# Fitting an antibody Fv to a bacterial S4 domain protein

How does an antibody grip a surface where small hydrophobic side chains lie among polar groups and exposed glycine backbone? It must cover the nonpolar parts while replacing the hydrogen bonds that polar atoms make with water. The target posing this problem is a bacterial RNA-binding S4 domain-containing protein.

Target: MEEIRITTEYIKLDALLKLCGVVITGGQAKAAIQDGHVQVNGELCTMRGRKIRAGDSVQVAGRGFKVEKCL

Starting Fv: VH: QITLKESGPTLVKPTQTLTLTCTFSGFSLSTSTVEVSWIRQPPGKALEWLALIFLRIKKTNNPSLKSRLTVTKDTSKNQVVLTMTNMDPVDTATYYCARAFKGSTFDYWGQGTLVTVSS VL: DIQMTQSPSSLSTSVGDRVTITCRASQGIYKRLAWYQQKPGKAPKLLIYEASKLQSGVASRFSGSGSGTDFTFTISSLQPEDVATYFCQQTLDHPGTFGQGTKLEIK

Backbone model:
């Protein structure tokens, strides 16, 4: 489980995938999410604009990220 | 019509490296976002997931296999390739490639190729 | 790893009978479970995903239910072409682990 720190209240799911290096483009992020490759907190998420906050976990193709707030 | 087909050697000697190729038809790796896994099944035993490739993500099974497995893709040839080093008789199995569908379920599978590891 | 345990390991029954197979996860997996059919010498075929959702093109006599740790696969009326091995897969974590299978035969 990799840790990702954000300074904002949330990050959109498609932006998170780009930030983590999972995808290069927003189009790839959209496709990955809409085609059912992404879980948020253990549940499939197809909403690219899902707001991801500190404490949330995201998995994509077995690569996991825990989102935390900067101290 | 989407199909996957495994190709490679059917007989490998212990310690040799196995290279298997999965070729897609009816679906383009260059224009599509697709998750592909390699899965094996020893005779009479359960399926075992080996590795996946999705976009820039590559993942291999637990530490016992991690150092032996490499997965790559060649979008120009519409292929995904599995390399497995230091083969042993316990690695004798039918090897499948499969496309992941919603939530890491596999909706399309290749026909499988039996790989026998024997002296 | 999340271990998947199927019951029974084999089953012999008659055409027209109701078939029930269970799968238990070693920890809670929500509804992240799939069921596959595999005939001898063939690749697995996806029947059910997310515990209860029927894959496109799969006969309606196949169904699934459950959540958490206990899951059930049902064939409402067994047909001759349903002779196969059936197995579950947890789809929550990688590696996605598979049950050992249930061999279904006709008397």
């Amino acid at each position: 489980m990799e840790e990702i720190r954000i300074t904002t209240e949330y990050i959109k799911l498609d932006a998170l995938l780009k930030l983590c290096g999972v995808v290069i483009t927003g189009g790839q992020a959209k496709a990955a999410i809409q085609d059912g490759h992404v879980q948020v907190n253990g549940e499939l998420c197809t909403m690219r604009g899902r707001k991801i906050r500190a404490g949330d976990s995201v998995q994509v193709a077995g690569r996991g990220f825990k989102v935390e707030k900067c101290l | 019509q989407i199909t996957l087909k495994e190709s490679g050697p059917t007989l490998v000697k212990p310690t040799q490296t196995l290279t298997l190729t999965c070729t897609f038809s009816g679906f383009s790796l260059s224009t599509s976002t697709v998750e592909v896994s390699w899965i094996r099944q020893p005779p009479g035993k359960a399926l075992e997931w080996l590795a996946l490739i999705f976009l820039r993500i590559k993942k291999t099974n637990n530490p016992s296999l991690k150092s032996r497995l490499t997965v790559t893709k060649d979008t120009s040839k519409n292929q995904v390739v599995l390399t497995m080093t230091n083969m042993d008789p316990v690695d004798t199995a039918t090897y499948y490639c499969a496309r992941a569908f919603k939530g890491s379920t596999f909706d399309y599978w290749g026909q499988g190729t039996l790989v026998t590891v024997s002296s | 790893d999340i271990q998947m345990t199927q019951s029974p390991s084999s089953l012999s029954t008659s055409v027209g009978d109701r078939v029930t197979i269970t799968c238990r996860a070693s920890q809670g997996i929500y509804k992240r479970l799939a069921w596959y059919q595999q005939k001898p010498g063939k690749a697995p075929k996806l029947l059910i995903y997310e515990a209860s959702k029927l894959q496109s093109g799969v006969a309606s006599r196949f169904s699934g239910s459950g959540s958490g740790t206990d899951f059930t696969f049902t064939i409402s009326s067994l047909q001759p072409e349903d002779v196969a091995t059936y197995f579950c897969q947890q789809t929550l974590d990688h590696p996605g682990t598979f049950g050992q299978g249930t061999k279904l035969e006709i008397k």

Every structure and binding effect described here is computed, not measured. Binder residues carry VH or VL and are numbered sequentially along each chain; unprefixed residues are the target's. Each mutant is built on and compared with the incumbent, the best design so far.

## The VL loops and CDR-H2

Problem: VL E50 rests against L44, and VL D93 grazes Q59. If VL E50V and VL D93S were made, would predicted binding suffer?

Solution: No, it would hold steady, and the incumbent stays. Neither new residue keeps a stable target contact, suggesting that both acids contribute little.

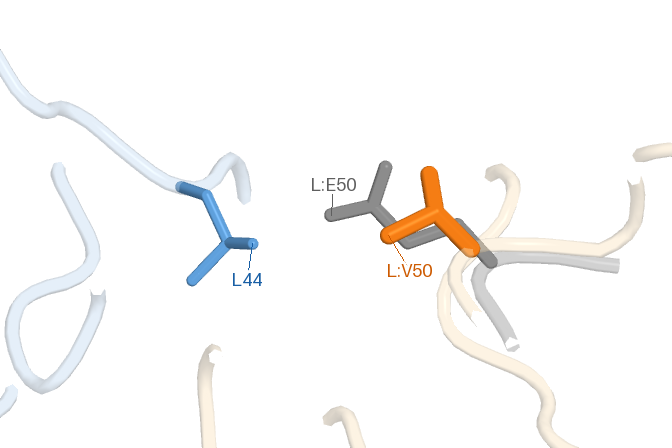
VL E50V beside L44, with the old side chain gray, the new one orange and target residues blue. The close-ups each come from a single predicted structure, whose polar contacts are dashed; the discussion ignores those that don't recur across predictions.

Problem: VH R56 lies against I24, and VL D93 skims Q59. Do VH R56W and VL D93T improve predicted recognition?

Solution: No, recognition is essentially unaffected, and neither is kept. Both replacements repeat the old contacts, so the large indole apparently finds nothing extra to cover.

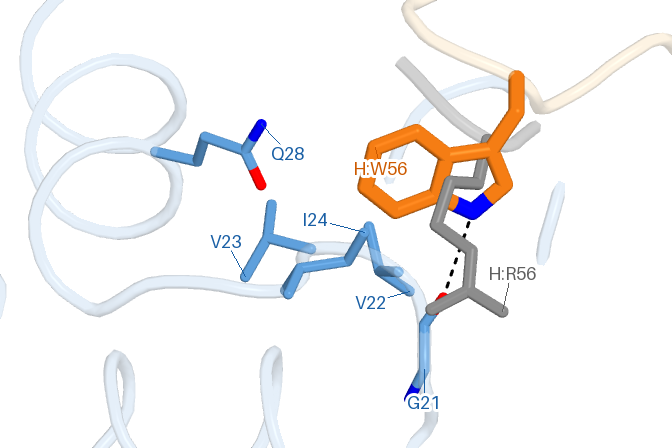
VH R56W near V22, I24 and Q28.

Problem: VL H94 touches G62 and hydrogen-bonds to its backbone. Does VL H94E give better predicted affinity than the incumbent has?

Solution: No, poorer affinity. The mutant cannot be placed reliably, so its contacts are unknown. A carboxylate may be a poor substitute for a ring that can both pack and donate a hydrogen bond.

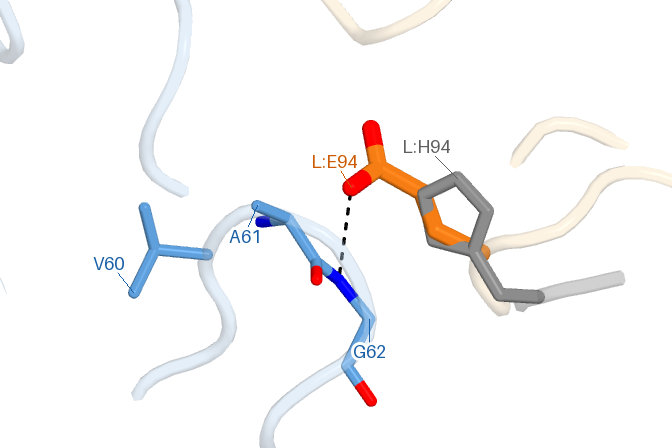
VL H94E near V60, A61 and G62.

Problem: VH L52 packs against A61. Does VH L52V weaken the modelled interaction?

Solution: No, the interaction tightens, and this mutant becomes the incumbent. Valine only brushes A61, while VH R56 gains contact with V22. The shorter side chain may let the loop settle more comfortably.

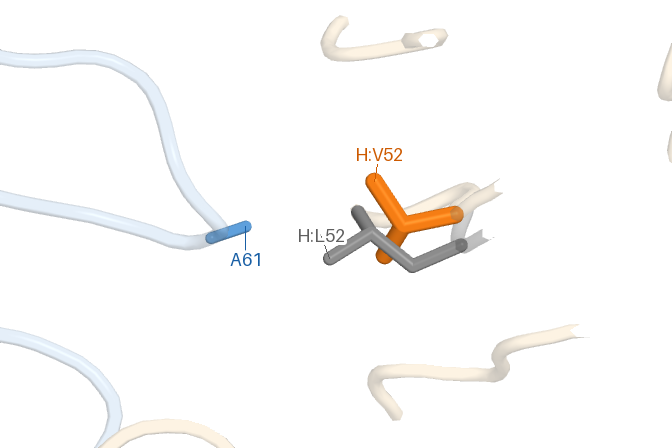
VH L52V beside A61.

## Around target glycines G36 and G62

Problem: VH G103 forms a backbone-to-backbone hydrogen bond with G36. Would predicted binding suffer with VH G103V?

Solution: Yes, severely. Valine meets H37 and Q39, but both its backbone and that of VH K102 lose their bonds to G36. This close approach probably needs glycine's small size or flexibility.

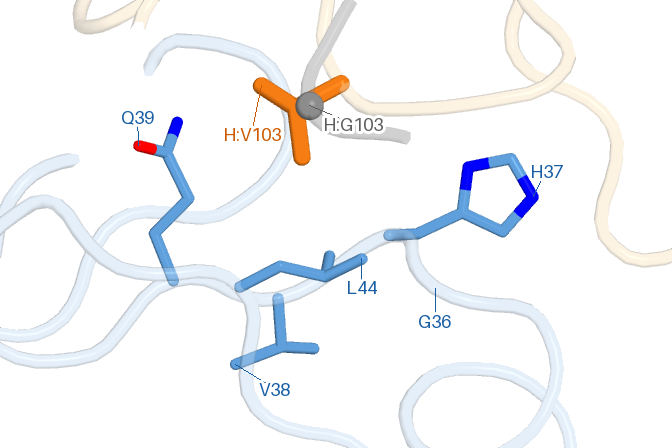
VH G103V near G36, H37 and Q39.

Problem: VH K59 lies along G62 and hydrogen-bonds to its backbone. Does VH K59G confer improved recognition in the model?

Solution: No, recognition worsens. Glycine makes no lasting contact, and although VH T60 reaches G62, VH R56 leaves V22 and VH I57 leaves V22 and V60. A side chain here seems to brace the loop.

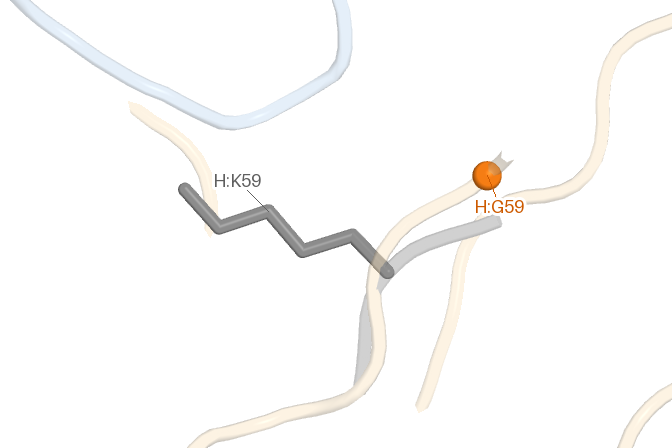
VH K59G, with the old binder overlaid on the new pose and no target residue close enough to draw.

## Around target H37, Q39 and L44

Problem: VL R32 contacts Q39 and G42, and VL E50 contacts L44. Do VL R32Q and VL E50D give better computed affinity?

Solution: No, poorer affinity. Glutamine keeps the packing and hydrogen-bonds to Q39 and the G42 backbone, while aspartate scarcely reaches L44. These contacts do not clearly explain the loss, and neither substitution can be blamed alone.

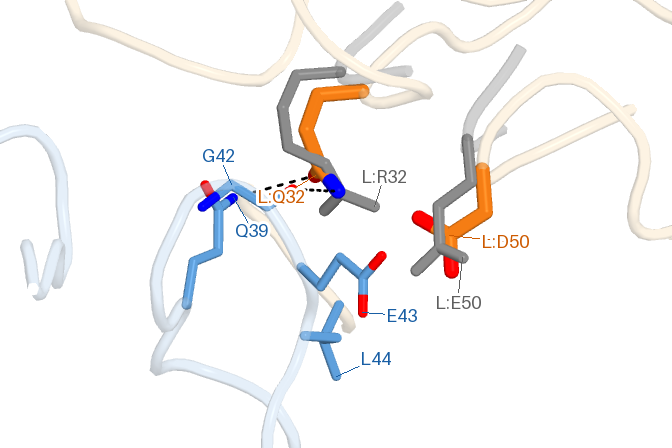
VL R32Q and VL E50D near Q39, G42 and L44.

Problem: VH E35 hydrogen-bonds to H37 and touches A61. Does VH E35V weaken the predicted interaction?

Solution: Yes, it does. Valine touches H37 but cannot hydrogen-bond to it, and the bond from VH K102 to G36 also goes. The target histidine likely needs a polar partner.

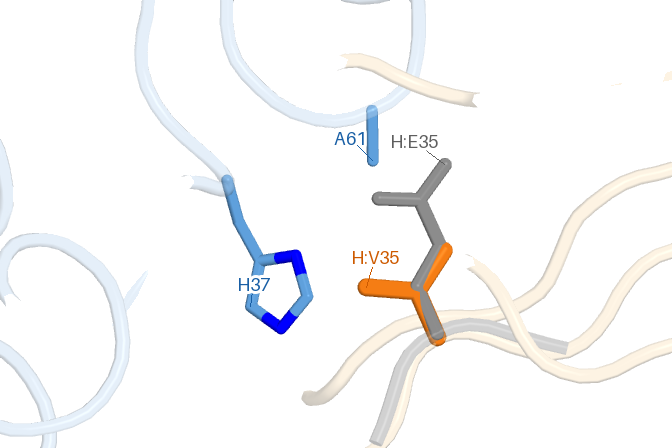
VH E35V near H37 and A61.

Problem: VH K102 shares a backbone hydrogen bond with G36 and leans on L44, while VL H94 covers G62. With VH K102R and VL H94E, would predicted binding suffer?

Solution: Yes, greatly, and no dependable pose emerges. VL H94E is unfavorable alone and probably contributes, but the arginine's own effect is not isolated.

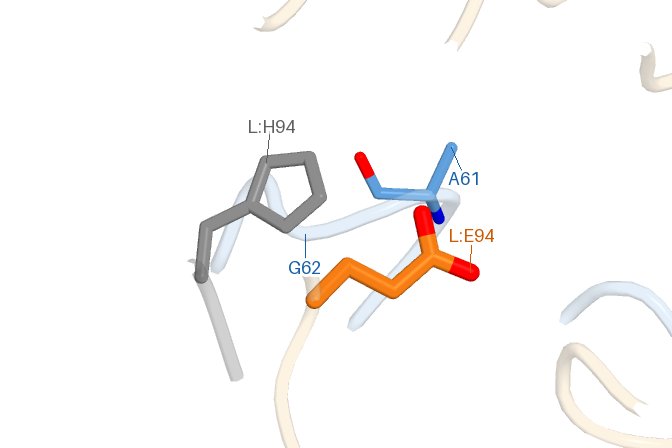
VL H94E near A61 and G62.

## CDR-L1 and the target's N41–E43 loop

Problem: VL Y30 sits against N41 and G42. Does VL Y30K confer improved predicted recognition?

Solution: Yes, recognition improves, and the substitution joins VH L52V in the incumbent. Lysine hydrogen-bonds to the N41 backbone and forms a salt bridge with E43. A flexible, positive donor plausibly suits this acidic loop better than a ring does.

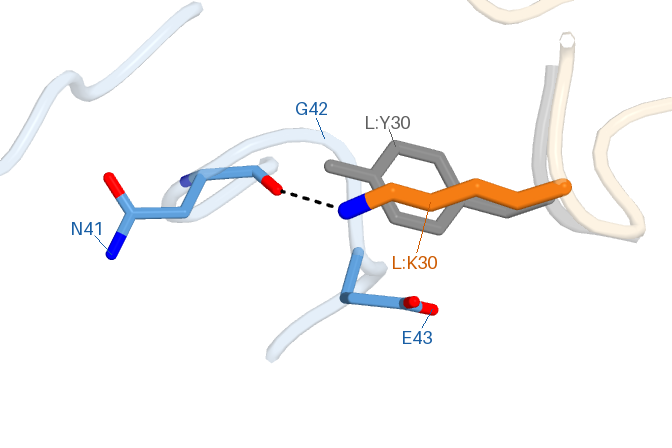
VL Y30K near N41, G42 and E43, with the old binder overlaid on the new pose.

Problem: VL R32 now hydrogen-bonds to Q39 and packs against Q39 and L44. Does VL R32W give better predicted affinity than the incumbent has?

Solution: No, far poorer affinity. Tryptophan contacts E43 instead, while VL K30 loses its bond to N41 and VH K102 its backbone bond, now to D35. The rigid bulk may push neighboring polar groups out of register.

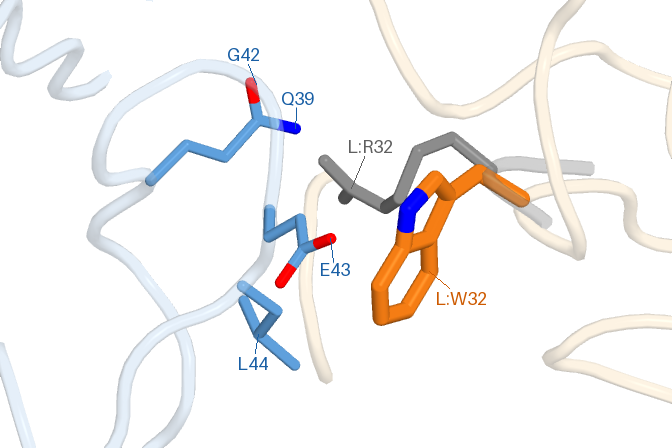
VL R32W near Q39, E43 and L44.

## CDR-H2 and its neighboring loops

Problem: VH I57 nestles among V22, V60, A61 and R63, and VH G103 bonds to the G36 backbone. Do VH I57K and VH G103V weaken the modelled interaction?

Solution: Yes, sharply, leaving the pose uncertain. Lysine would bring charge into a largely nonpolar patch, but VH G103V is very damaging alone and could explain the result.

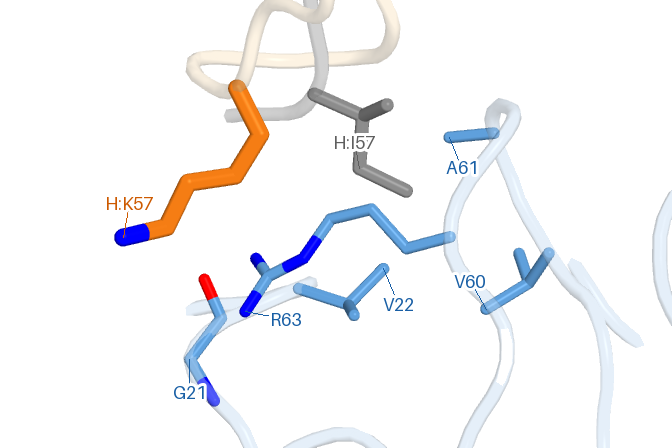
VH I57K near V22, V60, A61 and R63.

Problem: VH F54 spans A32, H37, V60 and A61. If VH F54M were made, would predicted binding suffer?

Solution: Yes, heavily. Methionine retains the other partners but misses V60, and elsewhere the VH K102 bond to D35 and the VL K30 salt bridge disappear. A broad, rigid ring probably seats the whole interface better than a flexible chain.

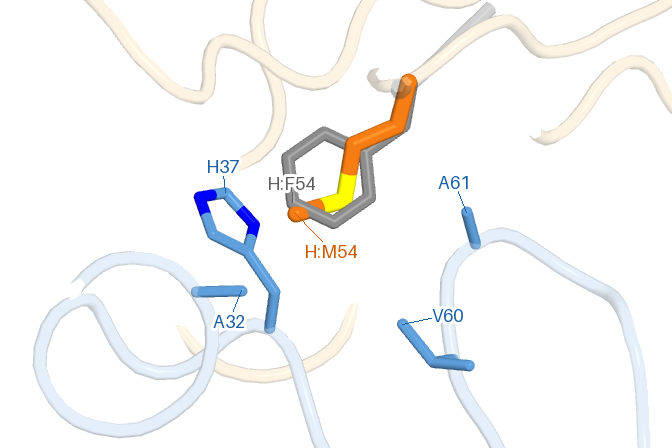
VH F54M among A32, H37, V60 and A61.

Problem: VH K59 touches G62, and the VL T91 backbone hydrogen-bonds to Q39. Do VH K59L and VL T91L improve computed recognition?

Solution: Yes, recognition improves, and both enter the incumbent. VH L59 packs against G62 and R63, while VL L91 only grazes Q39 and Q59. VH S104 gains a backbone bond to G36, though VL K30 loses its salt bridge. Removing a positive charge near R63 while keeping aliphatic packing may help, but the credit cannot be divided.

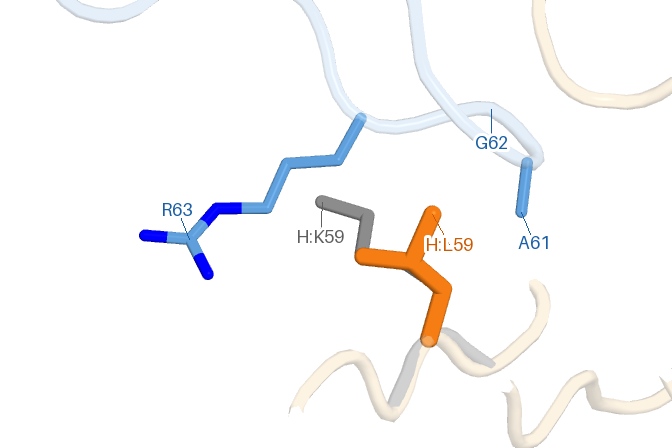
VH K59L near A61, G62 and R63.

Problem: VH L55 contacts Q28, while VL K30 bonds to the N41 backbone and touches G42. Do VH L55M and VL K30Y give better predicted affinity?

Solution: No, poorer affinity. Methionine shifts to V23 and A32. Tyrosine lies against N41 and G42 and hydrogen-bonds to S57 instead of N41. The loss fits the earlier preference for lysine here, although methionine may share responsibility.

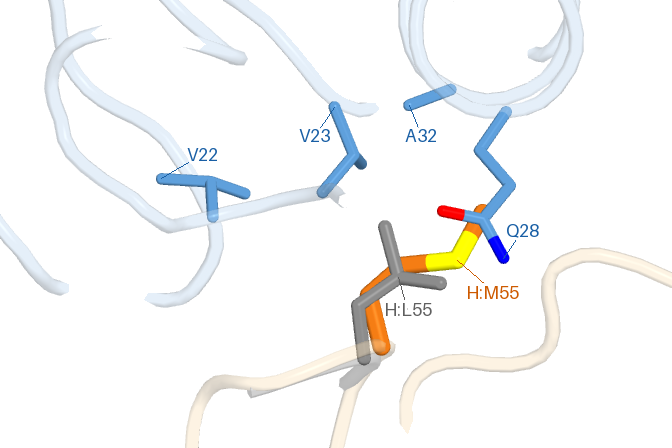
VH L55M near V23, Q28 and A32.

Problem: VH F54 still covers A32, H37, V60 and A61. Does VH F54N weaken the predicted interaction?

Solution: Yes, drastically, and no trustworthy pose is available to inspect. Taken with the methionine result, this suggests that the patch needs phenylalanine's shape as well as its nonpolar character.

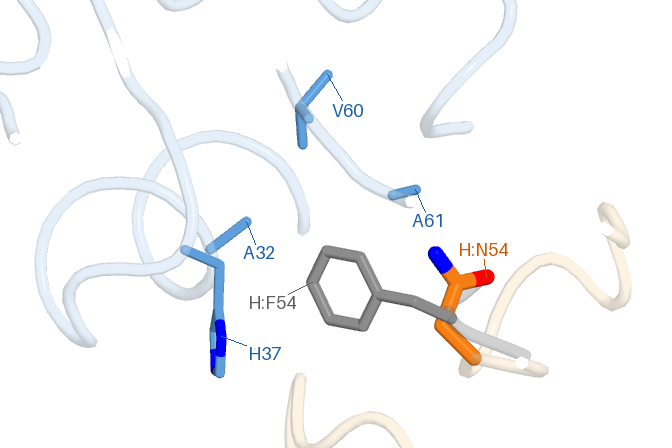
VH F54N near A32, H37, V60 and A61.

## The whole interface

The best design overall carries VH L52V, VH K59L, VL Y30K and VL T91L, and is predicted to bind far better than the start, with a confidently modelled interface.

Final Fv: VH: QITLKESGPTLVKPTQTLTLTCTFSGFSLSTSTVEVSWIRQPPGKALEWLAVIFLRIKLTNNPSLKSRLTVTKDTSKNQVVLTMTNMDPVDTATYYCARAFKGSTFDYWGQGTLVTVSS VL: DIQMTQSPSSLSTSVGDRVTITCRASQGIKKRLAWYQQKPGKAPKLLIYEASKLQSGVASRFSGSGSGTDFTFTISSLQPEDVATYFCQQLLDHPGTFGQGTKLEIK

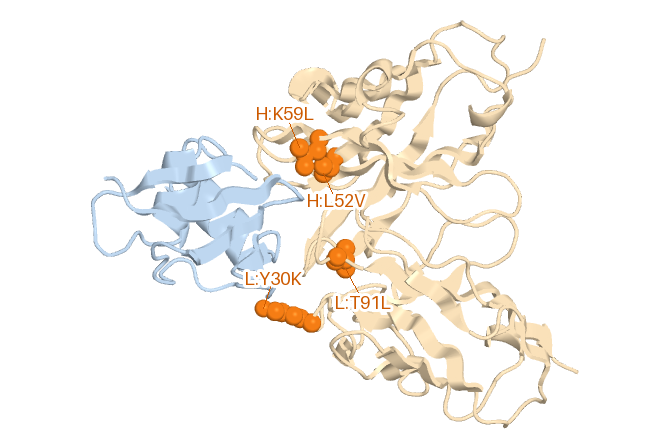
The final complex, with the target pale blue, the binder pale orange and side chains that differ from the start as orange spheres.

What does this target want from a binder? The predictions favor an aromatic VH F54 over A32, H37, V60 and A61, with a polar VH E35 to partner H37 and a glycine at VH 103 to let backbone meet backbone at G36. Nearby, they favor compact valine at VH 52 and a side chain able to pack against G62 at VH 59, where leucine does well in combination with VL L91. Nonpolar VH I57 remains, though it is never tested alone.

In VL, they favor lysine at 30 beside the N41 backbone, arginine at 32 beside Q39, and histidine at 94 over G62. VH 56, VL 50 and VL 93 appear more tolerant. The changes to avoid are removing the ring at VH 54, adding bulk at VH 103 or VL 32, stripping the side chain from VH 59, making VH 35 nonpolar, and placing an acid at VL 94.